# Mutating a minibinder against bacterial GTPase Era

Target, bacterial GTPase Era: MDEFRSGFVALVGRPNTGKSTLLNSLVGEKIAITSTRPQTTRRAIRGIVNRANGQVILVDTPGIHKPKTLLGERLNALVAQTYSEVDLIICCLPADEEIGPGDKRIISEITAGSIPLIAVVTKSDRVAPPTLMEKLASVGNLAPWKEIIPVSAKKDINCEKLLELLIANLPEGPALYPEDYISEESEHDIYSELIREAALELLNEELPHSLMVTIEEVTTGEDGKTPVIYGKIFLERDSQKKILLGKSGERIKEIGTKARLAIEAYRGERVFLKLHVGVESEWQRNPRALEKFGF

Starting minibinder: MSKEEYVEKVIEKLKEELDLSEEEIKEARDFFEAVYDGYSSDQALNYPNDKNGGDILIKIAKMKKEKFEEFVKFIKELK

Folding the sequences together gives this model.
Amino acid sequence: MDEFRSGFVALVGRPNTGKSTLLNSLVGEKIAITSTRPQTTRRAIRGIVNRANGQVILVDTPGIHKPKTLLGERLNALVAQTYSEVDLIICCLPADEEIGPGDKRIISEITAGSIPLIAVVTKSDRVAPPTLMEKLASVGNLAPWKEIIPVSAKKDINCEKLLELLIANLPEGPALYPEDYISEESEHDIYSELIREAALELLNEELPHSLMVTIEEVTTGEDGKTPVIYGKIFLERDSQKKILLGKSGERIKEIGTKARLAIEAYRGERVFLKLHVGVESEWQRNPRALEKFGF
Amino acid sequence: MSKEEYVEKVIEKLKEELDLSEEEIKEARDFFEAVYDGYSSDQALNYPNDKNGGDILIKIAKMKKEKFEEFVKFIKELK
């Protein structure tokens, strides 16, 4: 490769357009990125994709929200500044759905700026080729897209091709981040998802999908070396909390062990995991609870 | 009409609107053969080898809006 290209790409689209699944496929990480989080998460790097010829830094567009509480690490300041300066926007639109008001609002917002736009037609495996071509044509009428590409993360359609296209549309320049960089917010999301998976795998049909996990803190243990991860599991009802705990805490202990082993596998080192269980009544329909959980 | 007639008409229409290399023409033939045979989108886009079917559709999607709409109508009306 004669030239290295790097830059920031904002990934936008309605919830459930396949956006998170696509992001995971591009980054190669399976965890914490497939969340249907509200648009309250700001400036977070969702993934960094490294190739021999380029580096793609994938972010959620901050929209109208600024980072509120990030302490002044140079990287955090760079990310906040870069949100106002992303190099490229990709807009996810599902092949198997009509363009709705939410899609039109997003398209209007991104078209108002001067940042190059790429349309990514997700879930392309769900429609037949003539229908897909109709969709591509209709999407083409929505904005001055620099490129339009059909993809399917689940069927591995054009995901590597999309990555090549992103790199080709980024400016020449050196890598902006070390190859092994992972943001603190991404790590917390990964830990939360590993804990959630452990709980659901052990309690399969006994708990609802309303189970939510947050990471309160990651510290260093008394030995000065071993990370200590403090997580909290939230349920909607006290009866669910009893199921999660078990009679003498046997269930939460099993969940903790399974989650710890998964986190150790992810990090490549030993950790301590401390879990606390709380109840937040009907949090999926409670605006205050949604905000508390990062929705 | 036969698959060969279908594909040839599609390729001729593409050449009117796009500057296609010999390799791109081969990719187009493969893709539209799969479309004629009724393959799903994931099969057609990966046909015959898992690597090449999607490139031509990306290039077709770069046509001017009016031309792309005309092409889609052409394809739908072609047997």

All structures and binding changes here were predicted by computation, and none was measured.

## Candidate 1: D42L

Binder D42, in helix 3, lay against target D125 and formed a salt bridge with target K155. Predicted binding under D42L was severely impaired.

The variant could not be placed reliably on the target. Leucine is similar in shape to aspartate but uncharged, so it probably suited these charged neighbours poorly. The starting design remained the incumbent, the best design so far.

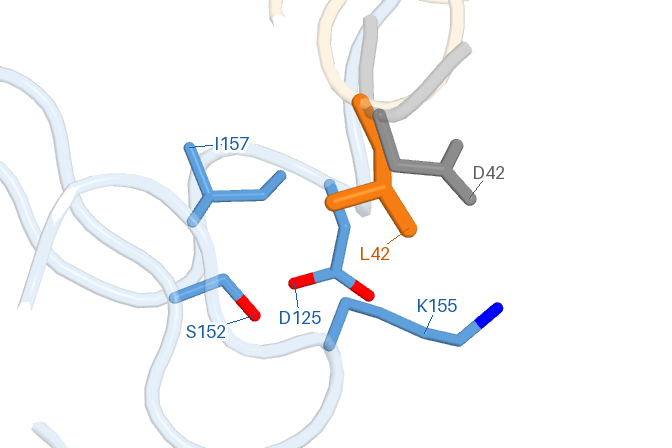
D42L overlaid on the earlier pose near target D125, K155 and I157, with the old side chain gray, the new one orange and target residues blue. Only one of the repeated predictions is pictured each time, with dashes for its possible hydrogen bonds; the text follows the consensus of the predictions, so the two can differ.

## Candidate 2: F68Y

Binder F68, in helix 5, rested on target L136 and A137. Modelled affinity after F68Y was greatly reduced, and phenylalanine stayed.

Tyrosine kept both contacts and added a hydrogen bond to the backbone of target M133, while binder L57 lost contact with target P150. Fitting a hydroxyl into this nonpolar patch may have cost more in lost hydration and disturbed packing than the bond repaid.

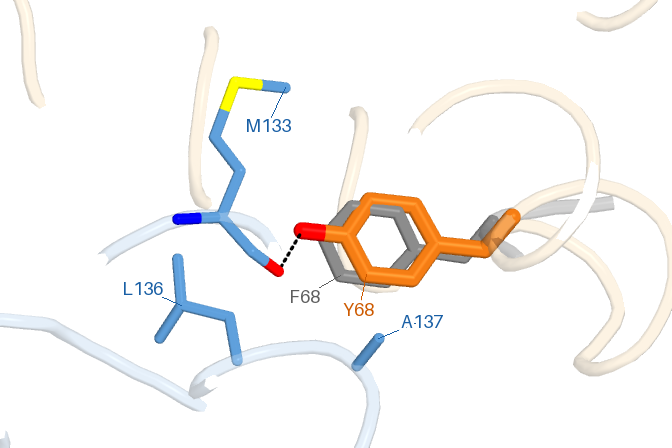
F68Y with target M133, L136 and A137.

## Candidate 3: E69N

Binder E69, also in helix 5, hydrogen-bonded to target N141. With E69N, the target was expected to be held far more weakly, so the mutation was dropped.

No dependable bound arrangement emerged. Asparagine can also form hydrogen bonds, but it is shorter and neutral, and may have been unable to reach the same partner.

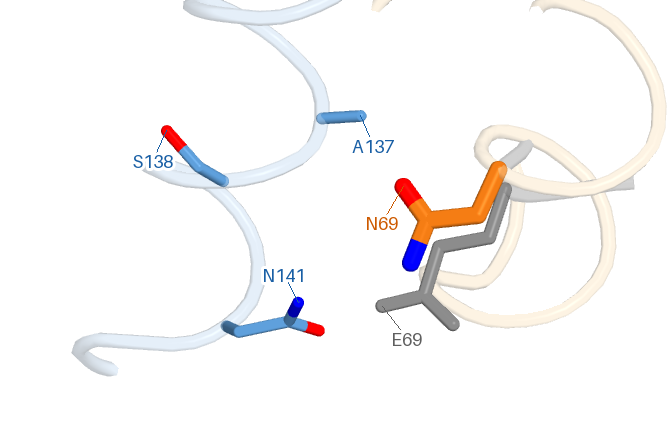
E69N overlaid on the earlier pose, with target A137, S138 and N141.

## Candidate 4: L45M

Binder L45, in helix 3, leaned on target I157. L45M improved predicted affinity, and this candidate became the incumbent.

Methionine retained that contact and also reached target P150. Its longer, unbranched side chain plausibly followed this hydrophobic surface more closely than leucine could.

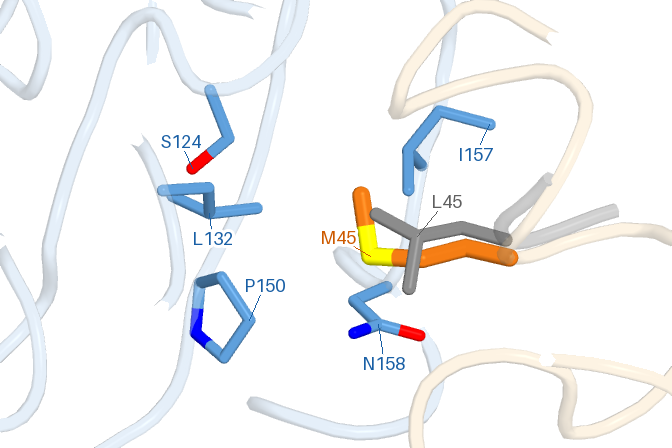
L45M with target L132, P150 and I157.

## Candidate 5: N46S

The next binder residue, N46, only grazed target I157. Computed binding under N46S was badly impaired, and the incumbent stood.

Serine just brushed target D125, and the binder shifted. Binder S41 lost its hold on target V127 and P129, and binder F32 left target M133. Instead, binder F31 met target P129 and M133, and binder Y39 met target P130. The slight contact made by asparagine did not explain so large an effect.

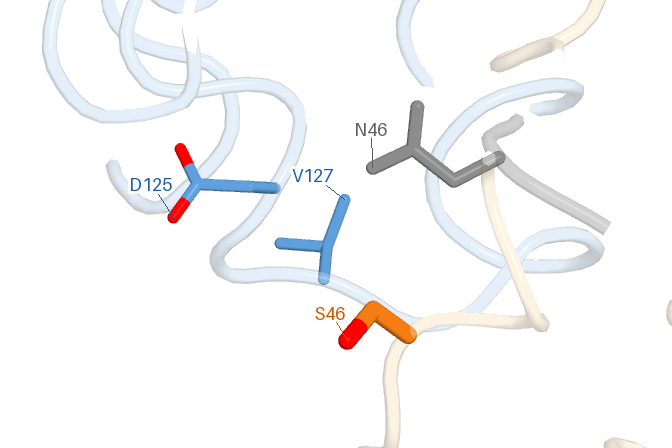
N46S with target D125 and V127, the earlier binder overlaid on the variant's pose.

## Candidate 6: D55N, A61D and F71D

In binder helix 4, D55 formed a salt bridge with target K161, and A61 sat against target I148. Binder F71, in helix 5, skimmed target M133. Predicted affinity after D55N, A61D and F71D was sharply reduced, and none was kept.

The complex was too uncertain to read contacts from. The set removed a charge pair and put acidic groups beside two hydrophobic target residues. Any of these changes could have hurt, and their effects could not be separated.

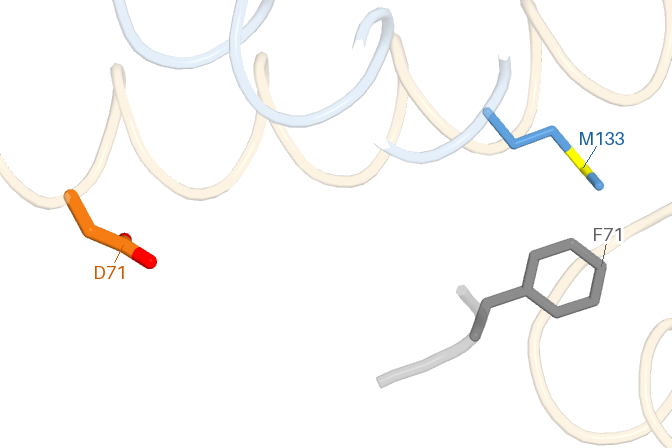
F71D overlaid on the earlier pose, with target M133.

## Candidate 7: N46R

Binder N46, with its glancing contact on target I157, was now changed to arginine. With N46R, the target was predicted to be held more tightly, and the mutation joined L45M in the incumbent.

Arginine lay along target I157 and hydrogen-bonded to the backbone of target K155, although binder A61 eased away from target I148. Reach probably mattered: arginine offers a long stem for packing and a hydrogen-bonding tip at a distance that neither asparagine nor serine can span.

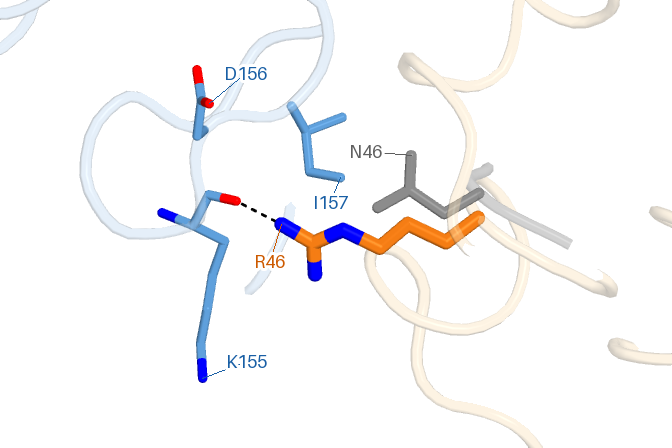
N46R with target K155, D156 and I157.

## Candidate 8: S41A, K62E and F71Y

Binder S41, in helix 3, hydrogen-bonded to the backbone of target V127 and touched P129. Binder K62, in helix 4, paired with target E147, while binder F71 made marginal contact with target M133. Together, S41A, K62E and F71Y weakened modelled affinity and were discarded.

Alanine still touched target P129 but lost the hydrogen bond, and binder E62 put a negative charge close to target E147. There were gains too: binder Y71, I60 and I75 settled against target M133, and binder D42 regained a salt bridge to target K155 that had lapsed in the incumbent. The missing bond, the repulsion or both presumably outweighed them.

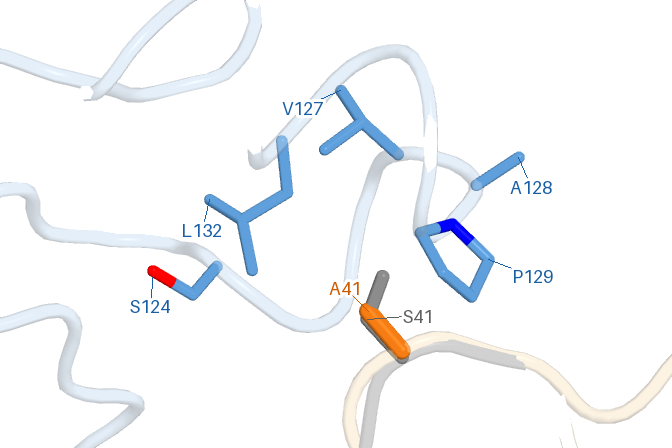
S41A with target V127, A128 and P129.

## Candidate 9: F32M, L57N and A61G

Binder F32 in helix 2 and L57 in helix 4 both pressed on target M133, with the leucine also reaching target P150. Binder A61 only brushed target I148. Predicted binding under F32M, L57N and A61G was heavily impaired, leaving the incumbent in place.

No trustworthy placement was found. A polar asparagine in the hydrophobic patch was a plausible cause, but so were the loss of an aromatic ring and glycine's tendency to loosen helices.

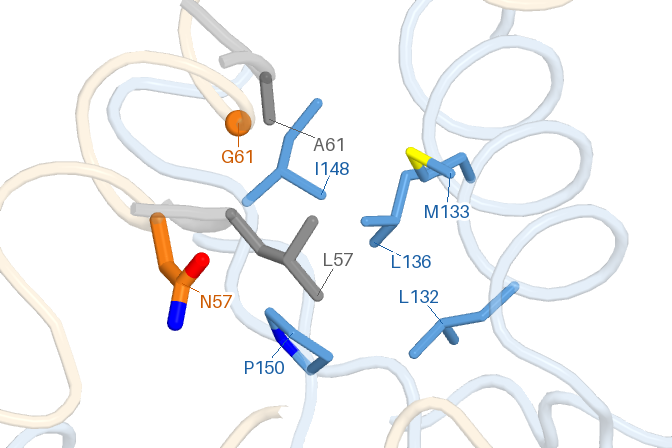
L57N and A61G overlaid on the earlier pose, with target M133, L136, I148 and P150.

## Candidate 10: V35I, L57M and E69V

Binder V35, in helix 2, touched target P129. Binder L57 spanned target M133 and P150, and binder E69 bonded to target N141. Computed affinity after V35I, L57M and E69V was much lower, and the set was rejected.

The bound geometry was again uncertain. Valine could not supply glutamate's side-chain hydrogen bond, which fitted the E69N result. However, the other two mutations changed the shapes of packed side chains and may also have contributed.

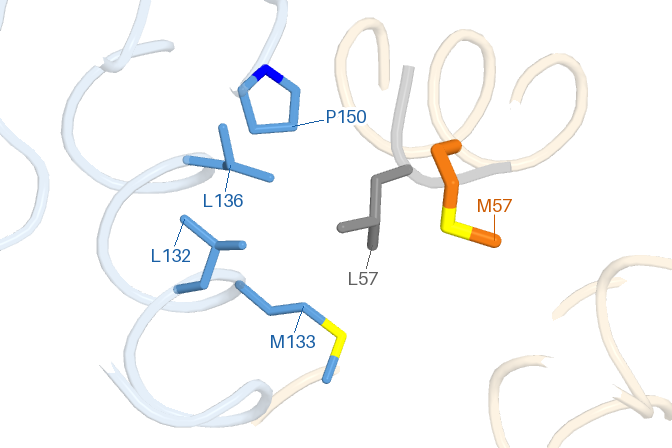
L57M overlaid on the earlier pose, with target L132, M133, L136 and P150.

## Candidate 11: D42N, K62M and K65R

In the incumbent, D42 touched target D125, K155 and I157, K62 paired with target E147, and K65 in helix 5 lay against target N141. With D42N, K62M and K65R, the target was expected to be held much more weakly, so none was adopted.

Binder N42 made no lasting contact, M62 rested on target E147 and L165, and R65 moved to target G140. The binder slid much as it had with N46S: its S41 and F32 lost their partners, while its F31, Y39 and F71 met target P129, P130 and M133, respectively. Removing two complementary charges may have let it slip.

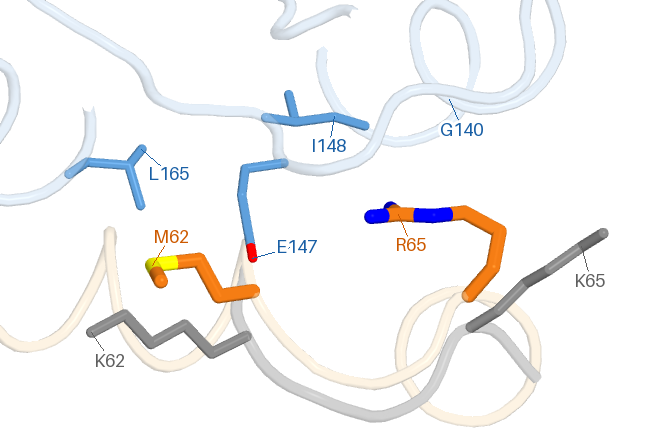
K65R and K62M with target G140, E147 and L165, the earlier binder overlaid on the variant's pose.

## Candidate 12: D42E, N52K and K79Q

Binder D42 sat among target D125, K155 and I157, whereas binder loop residues N52 and K79 had no consistent target partner. The combination of D42E, N52K and K79Q improved predicted affinity, and all three entered the incumbent.

Binder K52 formed a salt bridge with target D156 and a backbone-to-backbone hydrogen bond with target N158. Binder E42 stayed on target K155 and I157 but left D125, and binder Q79 remained unengaged. Elsewhere, binder L57, I58 and A61 picked up target L136, L165 and I148, respectively. The newly anchored loop offered a likely explanation, although none of these mutations was tested alone.

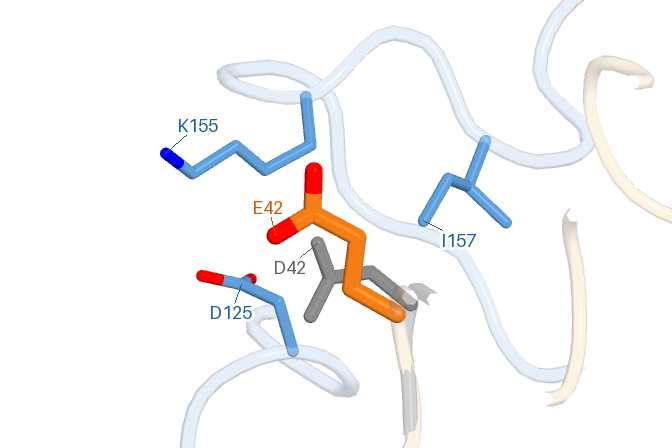
D42E with target D125, K155 and I157.

## Candidate 13: K65R

Binder K65 still rested against target N141. On its own, K65R left modelled affinity about as it was, and the incumbent kept lysine.

Arginine preserved the contact and added a hydrogen bond to the same residue, perhaps merely replacing bonds to water. This suggested that candidate 11 had suffered from its other mutations, though the background sequence differed.

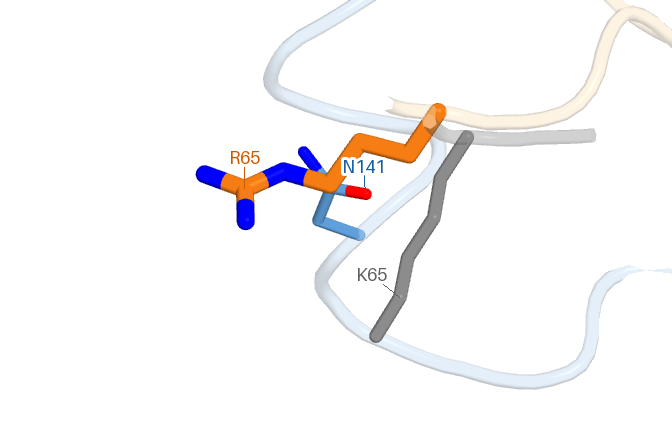
K65R with target N141.

## Candidate 14: S41K, A44L and A61G

Binder S41 bonded to the backbone of target V127 and touched target P129, which binder A44 in the same helix only skimmed. Binder A61 sat on target I148. Predicted binding under S41K, A44L and A61G was strongly impaired, and the incumbent was retained.

There was no reliable complex to inspect. Lysine removed the serine hydroxyl, both larger side chains may have crowded the target surface, and glycine gave up a packing methyl group. Their individual shares remained unknown.

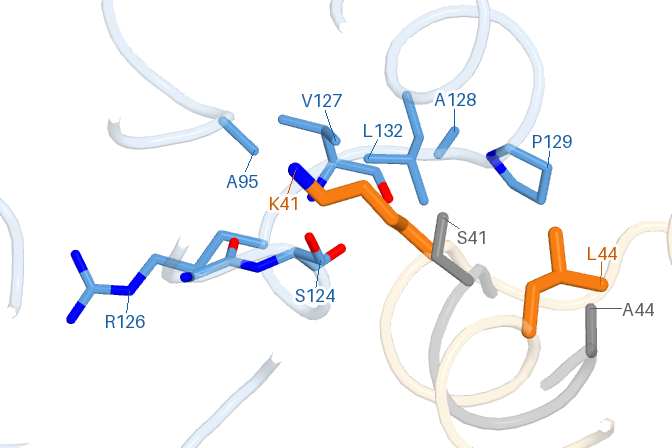
S41K and A44L overlaid on the earlier pose, with target S124, V127, P129 and L132.

## The resulting design and what Era asks of a binder

The best design was candidate 12, carrying D42E, L45M, N46R, N52K and K79Q. It was predicted to bind far better than the start, with a confidently modelled interface.

Final sequence: MSKEEYVEKVIEKLKEELDLSEEEIKEARDFFEAVYDGYSSEQAMRYPNDKKGGDILIKIAKMKKEKFEEFVKFIKELQ

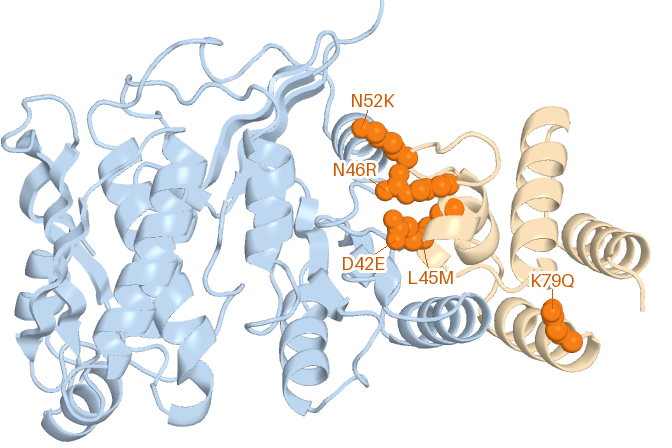
The whole final complex, with the target pale blue, the binder pale orange and side chains that differ from the start as orange spheres.

The predictions favored a nonpolar centre, with binder F32, V35, L57, I58, A61, F68 and V72 covering target P129, M133, L136, A137 and the strand from I148 to P150. Beside target I157 they favored long side chains, namely methionine at binder position 45 and arginine at 46, the only mutations that each helped on their own.

Around that centre, the favored designs matched the target's charges. Acidic binder residues 42 and 55 faced target K155 and K161, while binder K52, K62 and K76 faced target D156, E147 and E134. Hydrogen bonds ran from the small binder S41 to the backbone of target V127, from binder E69 to target N141, and from the binder backbone at K52 and G54 to target N158.

Among single binder mutations, the predictions disfavored leucine at 42, serine at 46, tyrosine at 68 and asparagine at 69. Grouped mutations argued more tentatively against polar residues in the centre, lost or reversed charges at the rim, bulk at 41 and 44, and glycine at 61. Added contacts alone did not ensure better predicted binding, and the favored mutations extended the interface while keeping the binder seated in the same place.